Engineer: This site mixes greasy methionines and leucines with charged and polar side chains, so a binder has to cover hydrocarbon without leaving polar groups unpartnered. The target is listed as preprotein translocase subunit SecA from Burkholderia, and the sequence may be just one domain of it.

Target: MMLTPHELSTLLCVARSPEGVDVANPEFASLVEMGLAMTVDRGQPSVPGSLLTSRGRALLERIACARASGARRH

The binder is an antibody Fv, with its heavy chain (HC) and light chain (LC) each numbered sequentially as shown.

Starting design: VH: EVQLVQSGAEVKKPGESLKISCKGSGYSSSSPEIGWVRQMPGKGLEWMGIINISGSAKRYSPSFQGQVTISADKSITTAYLQWSSLKASDTAMYYCARVMTESFSSAYDLWGQGTLVTVSS VL: DIVMTQTPLSSPVTLGQPASISCRSSQSLVDFIGILMLSWLQQRPGQPPRLLIYEGSKRASGVPDRFSGSGAGTDFTLKISRVEAEDVGVYYCMQNVRQPLTFGGGTKVEIK

Co-folded model of the target and the binder:
């Protein structure tokens, strides 16, 4: 996993609290370029998960799955 | 059955506006991302942009930023591609395609039948 | 932008013989978790594109096993083990690792 801690933290915010995401943030711009997030037009409402792409959602699911598997091993 | 059905062929004059549609059926509202792809006559494929229908979040290719508008109506699972003033160079086949929901790859696994747009005097 | 270069431009093939299509990218298509973000599309005459291969080598639903994808890094190959009449068309590689998404120029497969 090569996402930086700030990129991962930003991705979690995109998924759960999109209204708090600063779209000018360099980490958000990086997530958009990687295809993990998208922007809305100015003035459009944001809802949980609305900025997250299918790729971004799949990544978060893989991270959750990996942590669950690792926990079971010890 | 999951399908993307596009609006019919259009014959237009330069300067006219146009909005073409891509209606989805059978796919989940959880992450319906629709991309738009242009194919000029006898040419290859060009990515125009993508929209998340559920939240209206979108991204344009730099080549198409400011040239078209991508939009959606979540209530009828429909994405749109729109021109405010058509040019003869907009003559092309336009495809919509769905982002694969079962994979991290973001591949386009389902394609509409295409909408031929012809712009001529 | 990631440039995708396909060769050959045209591949005339005898029915029942293999075909091989090459695609090269200007940068690695392996994403940050190690997934190869390369797709292959088929466009039969007069039809929309159809997904054949994703993640470099995985066949999409309903794609026969005569189609295979391989490659690593920046060099990729689509192979058709035995070309059938229905395989006539243009094949495109496509990268999904970084926006804007980009396609190869296409390779026309035809029966000679």

Analyst: Every structure and effect discussed here is predicted, and none rests on a binding measurement. Each swap is made on the best design so far, the reference, and compared with it. That is initially the starting design, which has no reliable placement on the target.

Engineer: What does LC I33->D do in CDR-L1?

Analyst: It is predicted to leave binding about the same. A branched hydrocarbon becomes a small acid, but neither version docks convincingly, so there are no contacts to interpret. The reference stays.

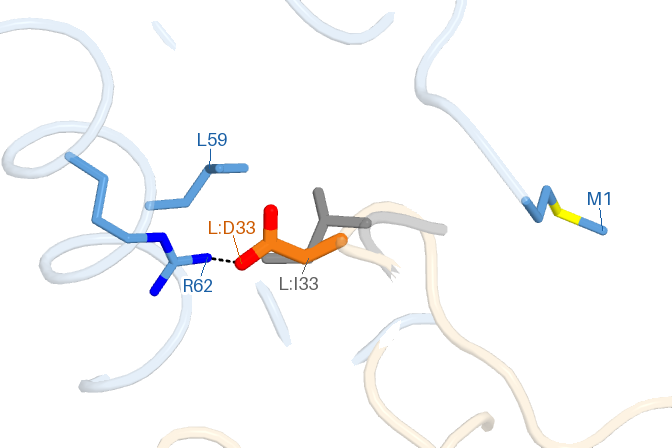
LC I33->D with target M1, L59 and R62, showing the old side chain in gray, the new in orange and target residues in blue. These views use one predicted model apiece and draw its polar contacts as dashes; the text counts only contacts that most of the models share.

Engineer: And LC Q99->R, in CDR-L3?

Analyst: This swap is predicted to weaken binding. A neutral amide gives way to a longer, positive side chain. With the placement still uncertain, the cause is unclear, and glutamine is kept.

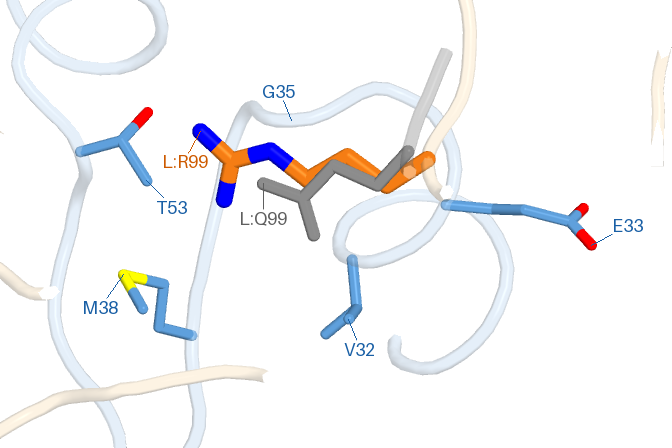
LC Q99->R with target V32, E33, G35, M38 and T53.

Engineer: How does LC M37->L fare in CDR-L1?

Analyst: Predicted binding is essentially unchanged. Leucine preserves the hydrophobic character of methionine and only grazes target R55, which may be too little to matter. The swap is not carried forward.

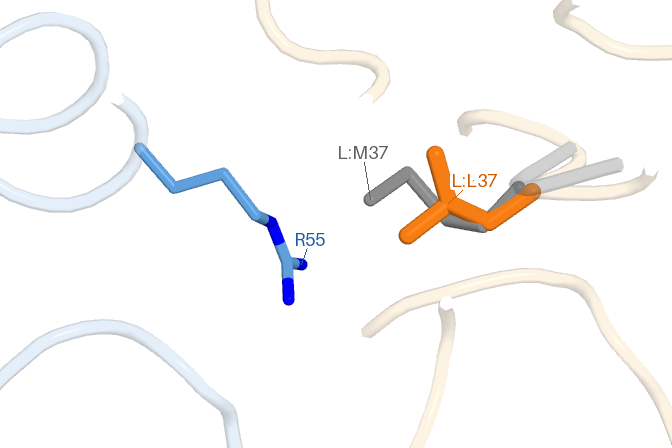
LC M37->L with target R55.

Engineer: What about LC D31->E, in the same loop?

Analyst: The variant is predicted to bind about as well as the reference. The negative charge reaches one methylene farther, but neither acid gives a dependable docking arrangement. Aspartate remains.

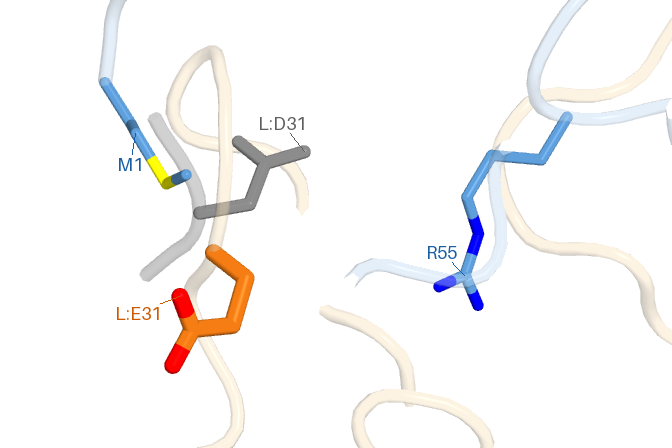
LC D31->E with target M1 and R55.

Engineer: On the heavy chain, what comes of HC E33->Y in CDR-H1?

Analyst: It is predicted to diminish binding. An acid is replaced by a bulky aromatic ring, but both complexes are too uncertain to tie the loss to a contact. Glutamate stays.

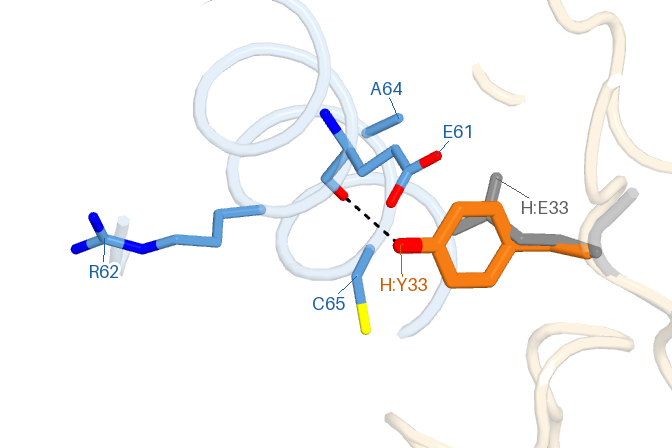
HC E33->Y, with the old binder laid onto the new pose, beside target E61, R62, A64 and C65.

Engineer: What does HC F104->Y do in CDR-H3?

Analyst: It is predicted to boost binding greatly, and this variant becomes the reference. The previously unsettled Fv now takes a defined position. HC Y104 rests against target R55 and L59, in a helix, and its backbone hydrogen-bonds to R55. A ring suits leucine and the hydrocarbon stem of arginine, though phenylalanine offers a ring too. The only addition is a hydroxyl, and these contacts do not explain why it matters so much.

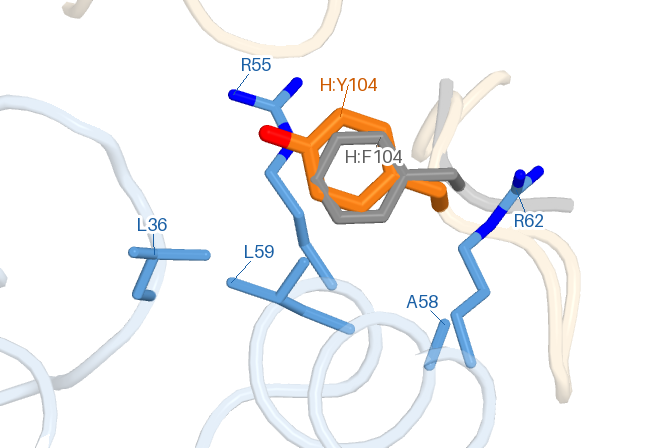
HC F104->Y with target L36, R55, A58, L59 and R62.

Engineer: How about HC A57->H, in CDR-H2?

Analyst: That variant is predicted to bind more weakly. Alanine touches target M38, while histidine also reaches V40, S50 and L51 and hydrogen-bonds to the S50 backbone. HC K58 gains a backbone hydrogen bond to target T39 and a salt bridge with D41, and HC Y104 picks up target A58. These gains do not account for the result. Perhaps accommodating a larger ring costs more than they return, so alanine stays.

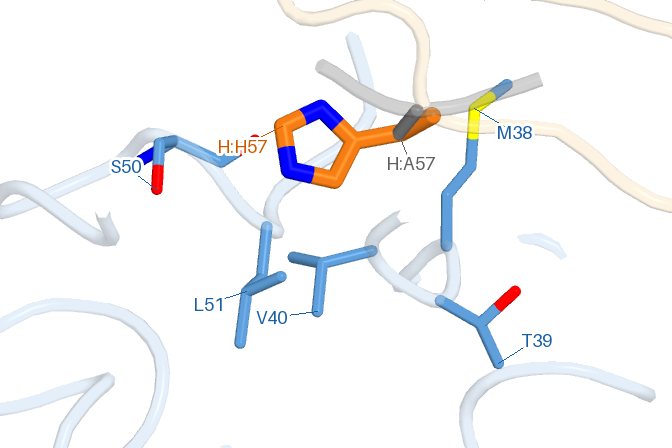
HC A57->H with target M38, T39, V40, S50 and L51.

Engineer: What happens with HC Y104->Q?

Analyst: The swap is predicted to weaken binding sharply. Where tyrosine lies against target R55 and L59, glutamine leaves the Fv without a trustworthy placement. A flexible polar side chain apparently cannot stand in for the phenol ring.

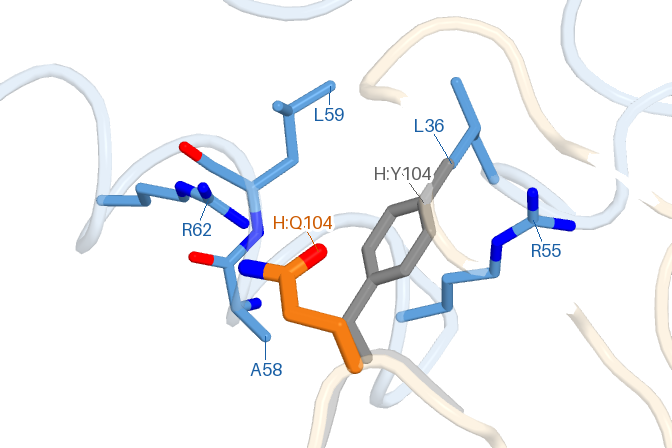
HC Y104->Q with target L36, R55, A58, L59 and R62.

Engineer: And HC Y104->W?

Analyst: Tryptophan is predicted to diminish binding. It keeps target L59 and reaches A58 and R62, but gives up tyrosine's packing and backbone bond with R55. HC S106 and LC N96 also lose their hydrogen bonds to that arginine, and LC I33 leaves target L59. LC D31 and M37 now lean on target R55, with D31 forming a salt bridge. The larger ring seems to force a less favorable arrangement around the helix, and tyrosine is retained.

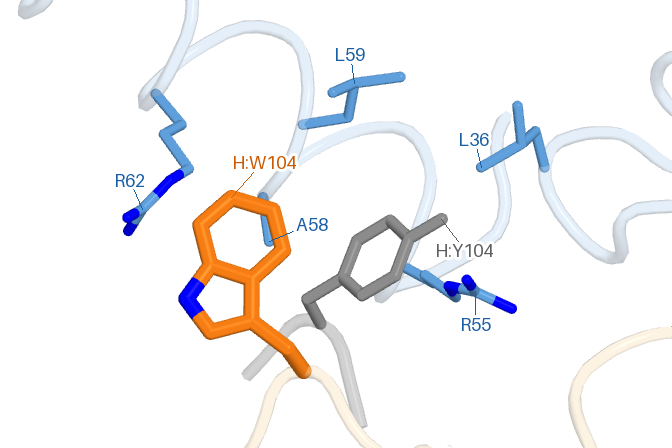
HC Y104->W with target L36, R55, A58, L59 and R62.

Engineer: What is the outcome for HC E33->H?

Analyst: The Fv is predicted to bind more weakly. Glutamate sits against target T53 and hydrogen-bonds to both the backbone and side chain of S54. Histidine touches target M38 and T53 but makes neither bond. The HC S106 bond to target R55 and the LC I33 contact with target L59 also disappear. Since tyrosine fares poorly here too, on the earlier reference, a carboxylate that accepts hydrogen bonds probably suits this spot better than a ring.

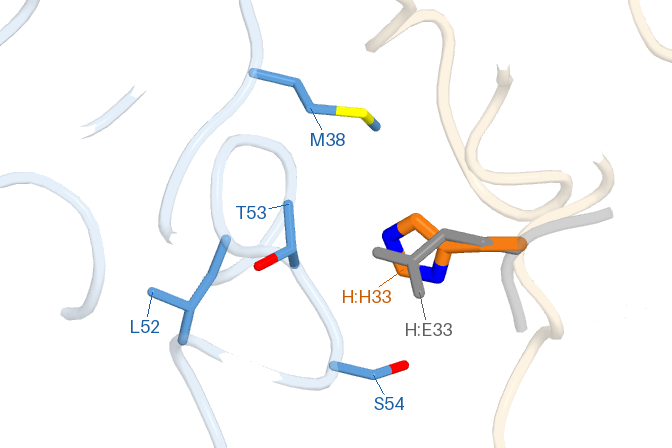
HC E33->H with target M38, L52, T53 and S54.

Engineer: How does the trial of HC A57->F turn out?

Analyst: It is predicted to weaken binding. Phenylalanine adds target L51 to alanine's contact with M38, but HC R59 shifts from target V32 to M38, and HC S106 loses its bond to target R55. Polar and nonpolar rings both fall short of alanine, which suggests that bulk is the problem.

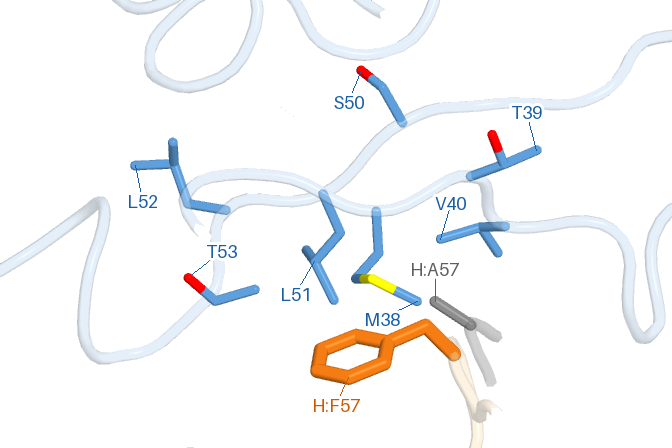
HC A57->F with target M38, V40, L51 and neighboring residues.

Engineer: Back on the light chain, what about LC M37->Y?

Analyst: This swap is predicted to diminish binding. Tyrosine presses against target R55, which methionine only brushes. HC Y104 gains target A58, and LC Q99 forms a backbone-to-backbone bond with target E33. However, HC Y104 loses its backbone bond to target R55, and LC F32 parts from target M34 and L36. Leucine is tolerated in the earlier trial, so the ring may be crowding the arginine. Methionine stays.

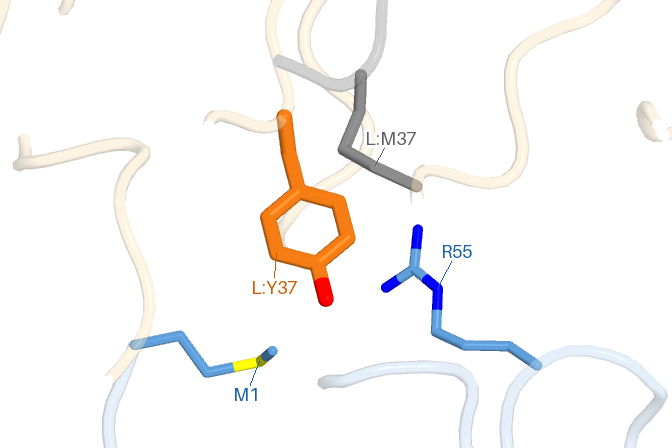
LC M37->Y with target M1 and R55.

Engineer: What does HC G55->Q do in CDR-H2?

Analyst: It is predicted to strengthen binding and joins HC Y104 in the reference. Glycine has no lasting contact with the target, whereas glutamine reaches L51 on a target strand, plausibly laying its methylenes against the leucine. HC Y104 also gains target A58, and LC Q99 gains the backbone bond with target E33. Both also appear with LC M37->Y, so the L51 contact is the more distinctive explanation.

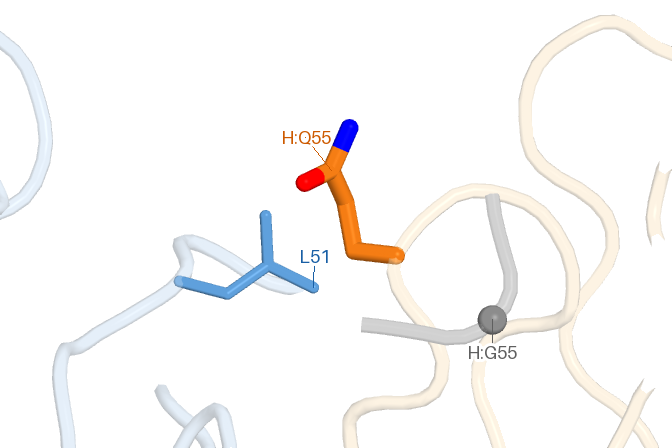
HC G55->Q with target L51.

Engineer: And LC N96->E, in CDR-L3?

Analyst: Predicted binding holds about level. Asparagine bonds to target R55 through its backbone, while glutamate hardly meets that arginine despite the opposite charge. HC Y104 trades its backbone bond to target R55 for a side-chain one, and HC R59 and LC F32 gain bonds to the target backbone at V32 and M1, respectively. The changes seem to cancel, and asparagine is kept.

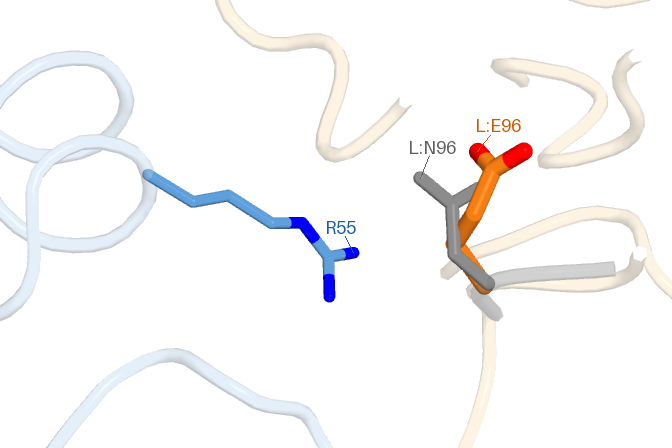
LC N96->E with target R55.

Engineer: What comes of HC I50->W, in CDR-H2?

Analyst: This variant is predicted to bind more tightly and becomes the reference. Isoleucine scarcely reaches target M38, but tryptophan spreads over G35, M38 and T53. Glycine has no side chain, so target G35 probably leaves room for the flat indole. That coverage appears to outweigh the packing lost between HC E33 and target T53, and between LC F32 and target M34 and L36.

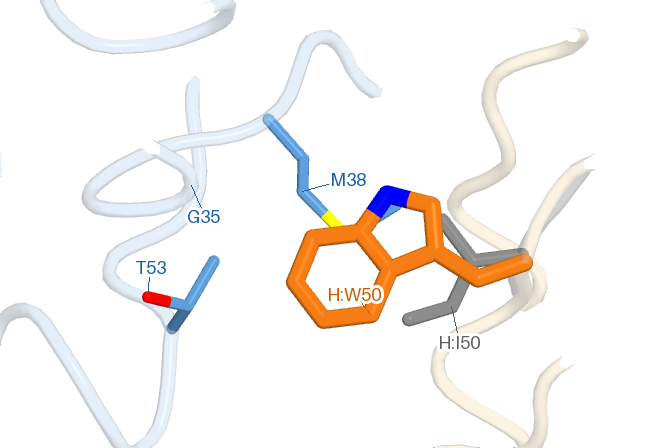
HC I50->W with target G35, M38 and T53.

Engineer: How does LC Q99->L fare?

Analyst: Leucine is predicted to weaken binding. It keeps the backbone bond with target E33 but loses glutamine's packing against that residue. HC E33 regains target T53, and the LC V97 backbone bonds to target R55, apparently without making up the difference. With arginine also unfavorable earlier, a neutral amide may fit best beside this target glutamate. Glutamine remains.

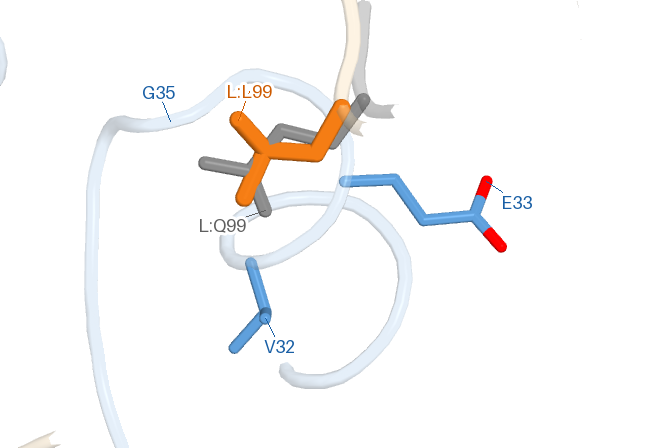
LC Q99->L with target V32, E33 and G35.

Engineer: What about LC V97->L, in the same loop?

Analyst: It is predicted to make little difference to binding. Valine skims target M1, E33, M34 and R55. Leucine settles against M1 and bonds to R55 through its backbone, and HC Y104 gains a hydrogen bond to that arginine as well. The contacts do not show why this brings no benefit, and the reference is unchanged.

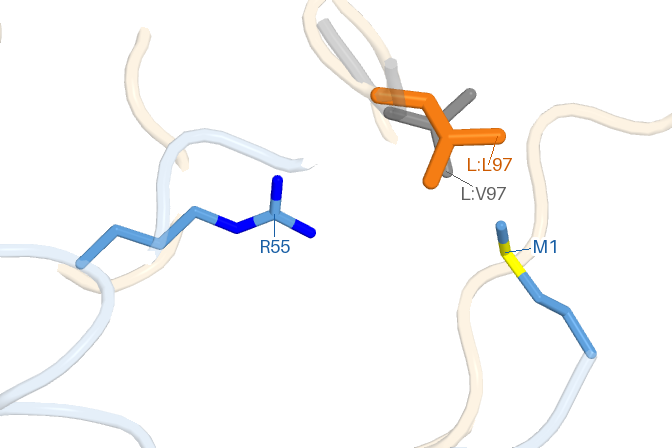
LC V97->L with target M1 and R55.

Engineer: Which design ranks highest overall?

Analyst: The one carrying HC F104->Y, HC G55->Q and HC I50->W. It is predicted to bind far more tightly than the start, with a confidently modelled interface.

Its sequence: VH: EVQLVQSGAEVKKPGESLKISCKGSGYSSSSPEIGWVRQMPGKGLEWMGWINISQSAKRYSPSFQGQVTISADKSITTAYLQWSSLKASDTAMYYCARVMTESYSSAYDLWGQGTLVTVSS VL: DIVMTQTPLSSPVTLGQPASISCRSSQSLVDFIGILMLSWLQQRPGQPPRLLIYEGSKRASGVPDRFSGSGAGTDFTLKISRVEAEDVGVYYCMQNVRQPLTFGGGTKVEIK

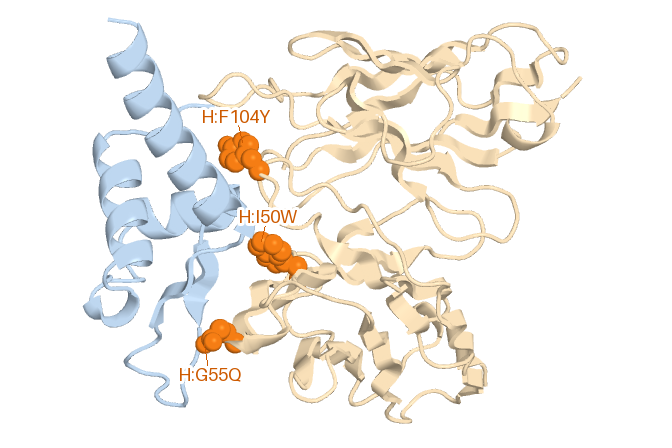
The whole final complex, with the target pale blue, the binder pale orange and side chains that differ from the start as orange spheres.

Engineer: So what does this target want from a binder?

Analyst: Above all, the predictions favor tyrosine at HC 104, against the target helix bearing R55, A58 and L59. In CDR-H2 they favor a broad aromatic at HC 50 over target G35, M38 and T53, glutamine's reach at HC 55 toward target L51, and a small alanine at HC 57 beside target M38 and V40. Among polar positions, they prefer glutamate at HC 33 to bond with target S54, and glutamine at LC 99 against target E33.

Other residues complete the modelled interface, though no trial establishes a need for their side chains. HC N52 meets target L51, HC R59 meets target V32, and LC R98 forms a salt bridge with target E33. LC F32 covers the target's N-terminus and joins LC I33 on target L59, while the LC N96 backbone bonds to target R55.

The predictions argue against phenylalanine, glutamine or tryptophan at HC 104, rings at HC 33, HC 57 or LC 37, and arginine or leucine at LC 99. They favor added bulk only at selected positions, since a side chain can touch more of this target and still lower predicted binding.